# Substitutions in a nanobody directed at a YVTN beta-propeller protein

The target is a YVTN family beta-propeller domain-containing protein from an Acidobacteriota bacterium, and the binder is a 116-residue nanobody. Nothing here is measured in a laboratory: structures and outcomes alike are computed.

Target sequence: MKRNFTMCTALLSLFSITTLAARPSGYHIIKKVTVPGTGGWDYVTVDEAGRRVYITHATQVEVLDADTFELVGTIPNTPGAHGVAIVPEFGRGFATAGKSDYVIIFGLKTLKTLSEVKVGKKPDAIIYDPATKHVFAMNGDSDSTTVINAADGKLAGTIDLGGEPELYQP

Starting design: EVQLVESGGGLVQAGGSLRLSCAASGSTFPVLAAGWYRQAPGKQRVVVASIPSIGFPGYSNSVKGRFTISRDNAKNTVYLQMNSLKPEDTAVYYCWLLGSDYKFYWGQGTQVTVSS

Numbering is sequential along each chain and follows no antibody scheme. Every residue mentioned with a number above 116 belongs to the target.

The starting design sits across a group of target strands and loops. In CDR2, Pro52, Ile54 and Phe56 cover a hydrophobic patch of target Ile127, Phe136, Met138 and Ile159, while Ser53 hydrogen-bonds to Asp129. CDR1 meets target Thr132, His134 and Ile159. In CDR3, Tyr102 hydrogen-bonds to target His134 and Asn149, while Trp96, Leu98 and Phe104 lie along the loop carrying Pro165 and Leu167.

Each trial modifies the best design so far, called the reference, and is compared with it.

## Trial 1: Phe56Tyr

Phe56 in CDR2 rests against target Ile127 and Met138. For the Phe56Tyr variant, predicted affinity stays about level, and the reference stands. Tyrosine keeps the same partners, so its added hydroxyl seems to contribute little.

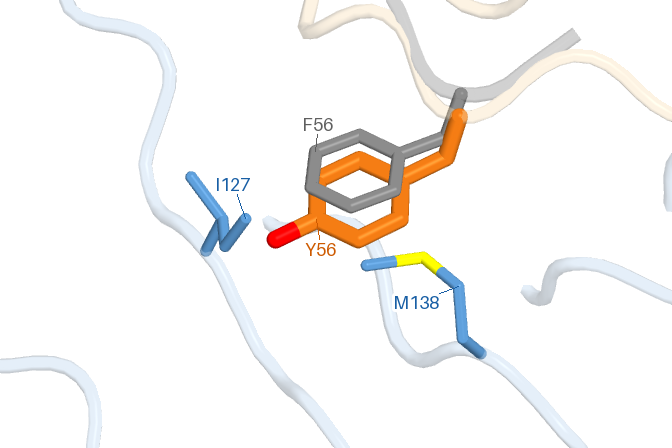
Phe56Tyr beside target Ile127 and Met138, with the old side chain gray, the new one orange and target residues blue. These views use one predicted model apiece and draw its polar contacts as dashes; a bond that most other predictions lack is treated as absent in the text.

## Trial 2: Phe104Gln

Phe104 in CDR3 lies against target Pro165 and Leu167. The Phe104Gln variant is predicted to be a better binder and becomes the reference. Glutamine makes no steady target contact, so the contacts do not explain the gain. Perhaps a flexible, polar side chain is easier to accommodate here than a rigid ring.

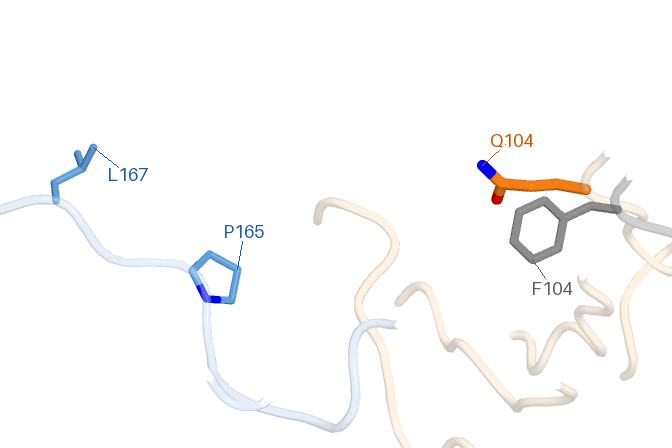
Phe104Gln with target Pro165 and Leu167.

## Trial 3: Ala34Met+Phe56Ile+Gly58Met

Ala34 in CDR1 has no steady target contact. In CDR2, Phe56 covers target Ile127 and Met138, and Gly58 grazes Leu161. As a result of these substitutions, predicted affinity is gained, and all three enter the reference.

The pose shifts. Met34 makes no steady contact and Ile56 only brushes the former partners of the ring, but Met58 settles against target Ser144, Ile159 and Leu161. A long nonpolar side chain plausibly fills space that glycine leaves empty, although its contribution is not isolated.

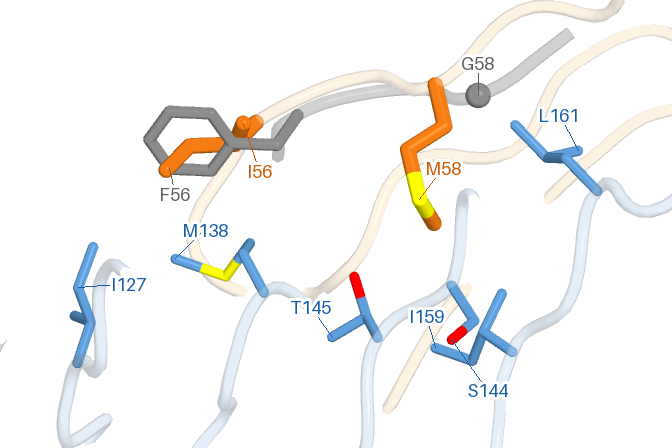
Gly58Met and Phe56Ile with target Ile127, Met138, Ser144, Ile159 and Leu161.

## Trial 4: Tyr102Glu

Tyr102 in CDR3 hydrogen-bonds to target His134 and Asn149 and lies against His134 and Ala156. The predicted outcome of Tyr102Glu is a decline in binding, so the reference is unchanged. Glutamate retains only the Ala156 contact, and binder Met58 loses target Ile159. Tyrosine probably suits this site because its ring covers surface while holding a hydroxyl within reach of polar partners.

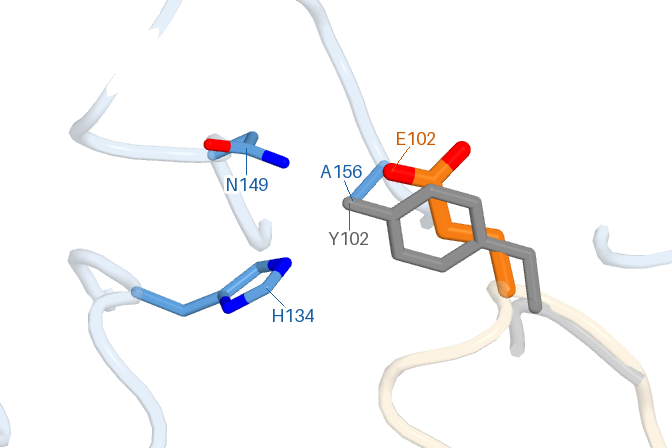
Tyr102Glu with target His134, Asn149 and Ala156.

## Trial 5: Leu32Asn+Leu98Val+Tyr102Asp

Leu32 in CDR1 contacts target Thr132, His134 and Val147. In CDR3, Leu98 now touches Ile159, and Tyr102 bonds to His134 and Asn149. For this variant, predicted affinity falls steeply, and it is set aside.

Asn32 and Asp102 only skim the target, and Val98 trades Ile159 for Tyr168. Losing the tyrosine's hydrogen bonds together with nonpolar bulk is a likely cause, but the shares cannot be separated.

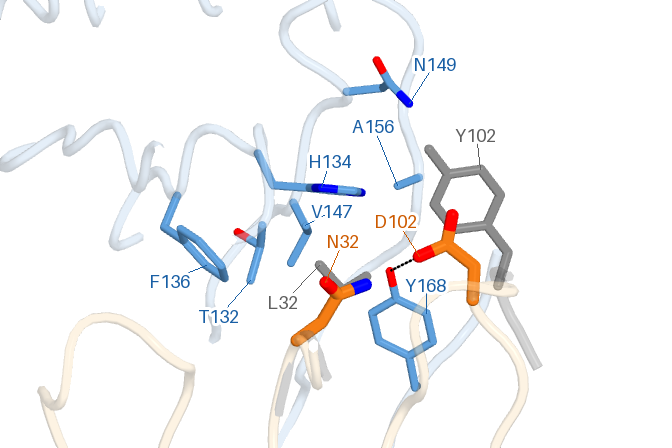
Tyr102Asp and Leu32Asn with target Thr132, His134, Val147, Asn149 and Ala156.

## Trial 6: Ile54Val+Tyr102Asn

Ile54 in CDR2 sits on target Ile127, Phe136 and Met138, while Tyr102 engages His134, Asn149 and Ala156. The variant is predicted to be a worse binder than the reference and is dropped.

Val54 exchanges Met138 for Asp129, and Asn102 keeps only Ala156. Trial 4 makes position 102 the stronger suspect: asparagine can form hydrogen bonds, but is probably too short to make these ones.

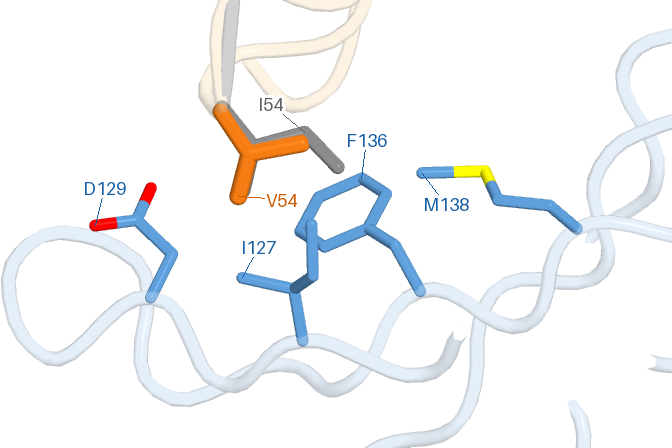
Ile54Val with target Ile127, Asp129, Phe136 and Met138.

## Trial 7: Leu32Phe+Ser53Tyr+Leu98Tyr

Leu32 contacts target Thr132, His134 and Val147, Ser53 in CDR2 hydrogen-bonds to Asp129, and Leu98 touches Ile159. With these substitutions, a large amount of predicted affinity is lost, and the reference stays.

Phe32 adds a contact with target Phe136, Tyr98 stays on Ile159, and Tyr53 meets Asp129 without the hydrogen bond. The pose shifts, and binder Pro52 and Ile54 lose Phe136. Together, the new rings may crowd CDR2 off its hydrophobic patch.

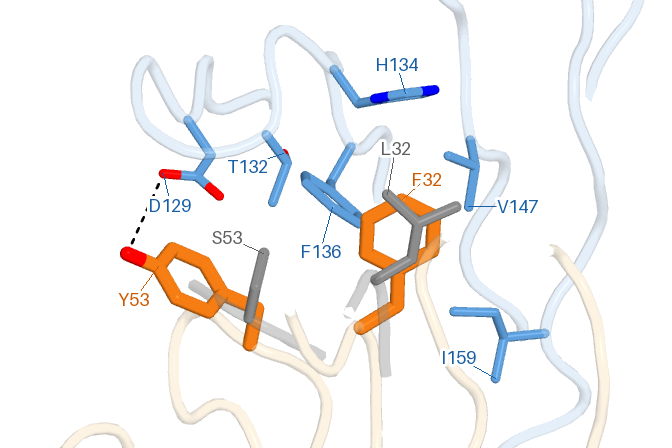
Leu32Phe and Ser53Tyr with target Asp129, Thr132, His134, Phe136 and Val147.

## Trial 8: Gln104Phe

Gln104 in CDR3 now lightly touches target Tyr168. The predicted outcome of restoring phenylalanine is a large decline, so glutamine remains.

The ring meets target Leu167, and framework Val47 gains backbone hydrogen bonds with Gly162 and Gly163, while Met58 loses Ile159. The ring may seat the binder less favorably overall. This agrees with trial 2 and shows that added contacts need not improve a prediction.

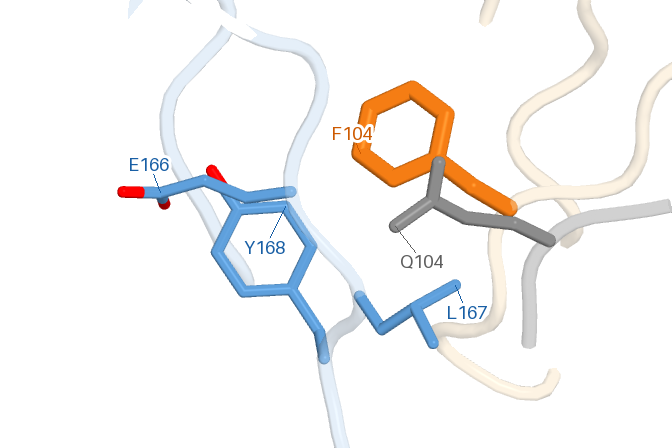
Gln104Phe with target Glu166, Leu167 and Tyr168.

## Trial 9: Ser50Asn+Leu98Trp

Ser50 in CDR2 grazes target Ile159, and Leu98 in CDR3 rests against the same residue. For this variant, predicted affinity rises, and it becomes the reference.

Asn50 lies against Ile159 and hydrogen-bonds to the backbone of target Asp160. Trp98 spreads over Val147, Ala156, Gly157, Ile159 and Leu167, a largely nonpolar surface that appears to suit a broad indole ring. Either substitution, or both, could account for the gain.

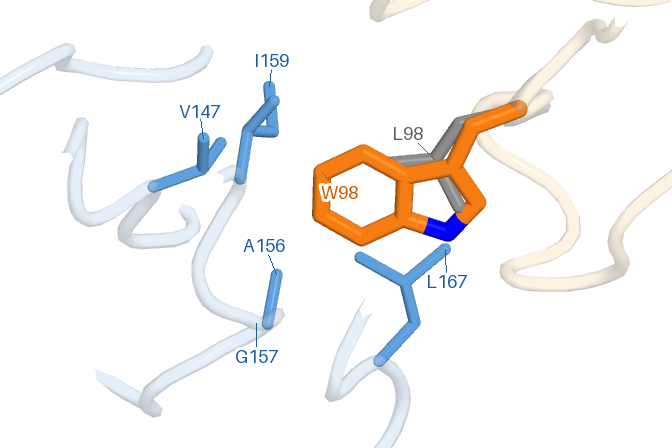
Leu98Trp with target Val147, Ala156, Gly157, Ile159 and Leu167.

## Trial 10: Pro52Lys

Pro52 in CDR2 contacts target Phe136 and Ile159. The Pro52Lys variant is predicted to bind about as well as the reference, which is retained. Lysine keeps these partners, presumably through its aliphatic stem, and adds Thr145. Binder Asn50 loses its bond to Asp160, so gains and losses may cancel.

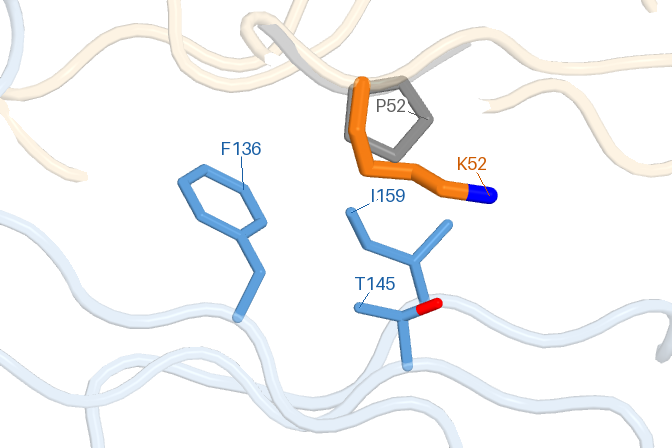
Pro52Lys with target Phe136, Thr145 and Ile159.

## Trial 11: Pro30Ala+Tyr59Gln

Pro30 in CDR1 touches target Ala131 and Thr132, and Tyr59 in CDR2 brushes Leu161. Predicted affinity is neither clearly gained nor lost, and neither substitution is kept. Ala30 holds only Thr132, while Gln59 remains marginal. Both positions seem peripheral.

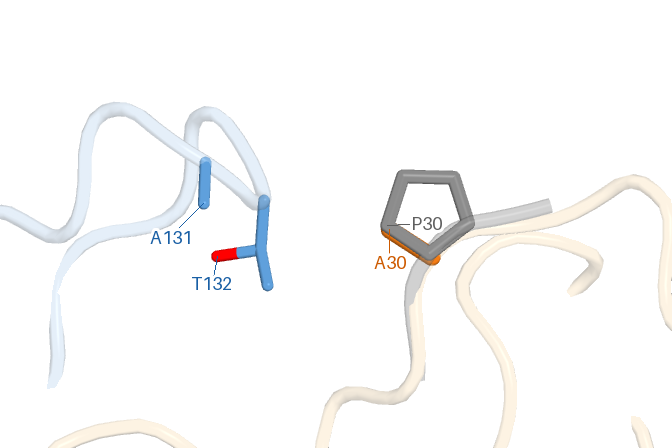
Pro30Ala with target Ala131 and Thr132.

## Trial 12: Trp98Phe+Gly99Asp+Tyr102Asp

Within CDR3, Trp98 spans the target surface from Val147 to Leu167, Gly99 has no steady contact, and Tyr102 bonds to His134 and Asn149. The predicted outcome is a large decline, and the reference holds.

Phe98 keeps only Leu167, Asp102 keeps only Ala156, and Asp99 finds no steady partner. The variant probably weakens neighboring anchors at once, though no single substitution can be blamed.

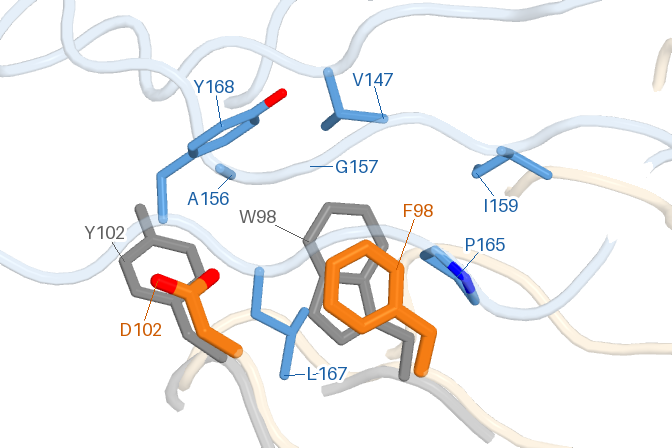
Trp98Phe and Tyr102Asp with target Val147, Ala156, Gly157, Ile159 and Leu167.

## Trial 13: Tyr59Phe+Gln104Glu

Tyr59 grazes target Leu161, and Gln104 now lies against Pro165 and Leu167. For this variant, predicted affinity stays roughly level, leaving the reference in place. Phe59 is still marginal, and Glu104 keeps only Pro165. Glutamate resembles glutamine in shape and flexibility, which may be why it is tolerated where phenylalanine is not.

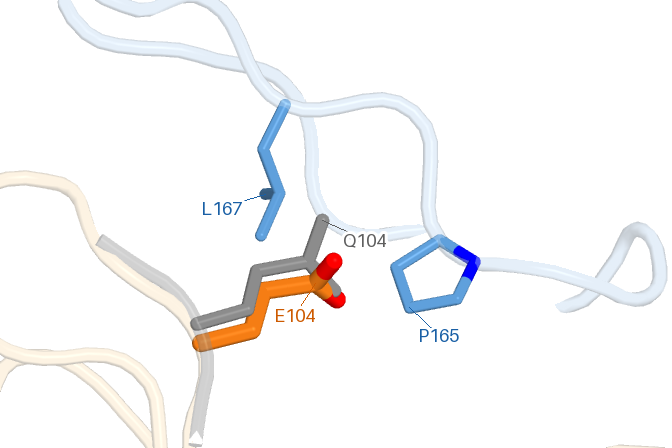
Gln104Glu with target Pro165 and Leu167.

## Trial 14: Ile54Val

Ile54 contacts target Ile127, Phe136 and Met138. The Ile54Val variant is predicted to be about as good a binder as the reference and is not adopted. Valine again exchanges Met138 for Asp129, and a smaller branched side chain appears sufficient. Although the reference has since changed, this points to Tyr102Asn as the cause of the decline in trial 6.

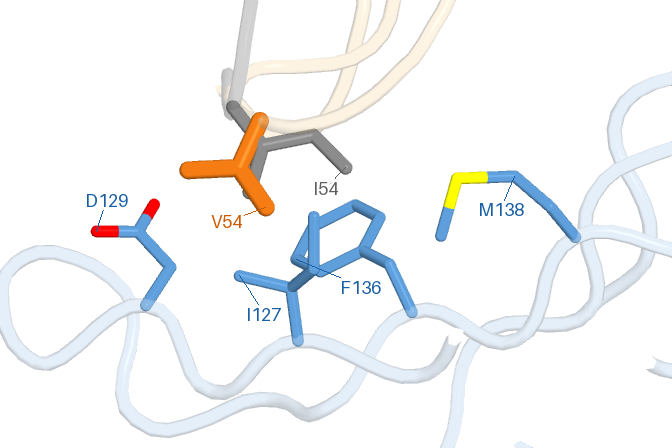
Ile54Val with target Ile127, Asp129, Phe136 and Met138.

## Trial 15: Leu32Arg+Tyr59Val+Tyr102Lys

Leu32 rests on target Thr132 and His134, Tyr59 brushes Leu161, and Tyr102 engages His134, Asn149 and Ala156. With these substitutions, predicted affinity is sharply reduced, and the variant is discarded.

Arg32 hydrogen-bonds to His134 but loses Thr132, and Val59 stays marginal. Lys102 gives up all the tyrosine's partners and merely skims target Gln169. Losing the tyrosine probably matters again, though Arg32 may contribute.

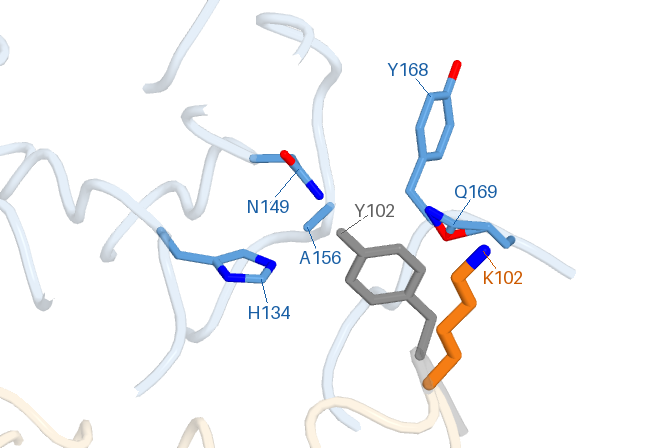
Tyr102Lys with target His134, Asn149, Ala156, Tyr168 and Gln169.

## The final design

The best design comes from trial 9 and carries Ala34Met+Ser50Asn+Phe56Ile+Gly58Met+Leu98Trp+Phe104Gln. It is predicted to bind far better than the starting design, with a confidently modelled interface that also includes a salt bridge from framework Arg45 to target Glu164.

Final sequence: EVQLVESGGGLVQAGGSLRLSCAASGSTFPVLAMGWYRQAPGKQRVVVANIPSIGIPMYSNSVKGRFTISRDNAKNTVYLQMNSLKPEDTAVYYCWLWGSDYKQYWGQGTQVTVSS

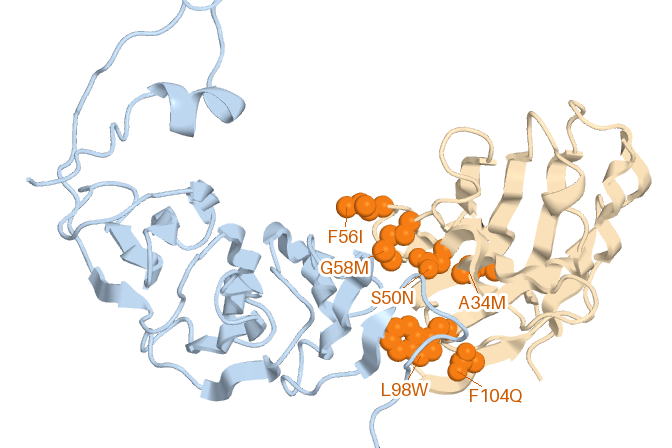
The final complex, with the target pale blue, the binder pale orange and side chains that differ from the start as orange spheres.

## What this target wants from a binder

The predictions favor tyrosine at binder position 102, reaching target His134 and Asn149. They also favor broad nonpolar coverage around target Ile159, supplied by Trp98 and Met58, with Asn50 bonding to the adjacent backbone, although these residues each arrive alongside other substitutions. Position 54 accepts isoleucine or valine over target Ile127 and Phe136, and position 104 fares best with glutamine or glutamate. Positions 30, 52, 56 and 59 appear more permissive.

Leu32 and Ser53 are safest left alone, though the evidence comes only from combined substitutions. The predictions most clearly argue against phenylalanine at 104 and against exchanging Tyr102 for a charged or short polar side chain.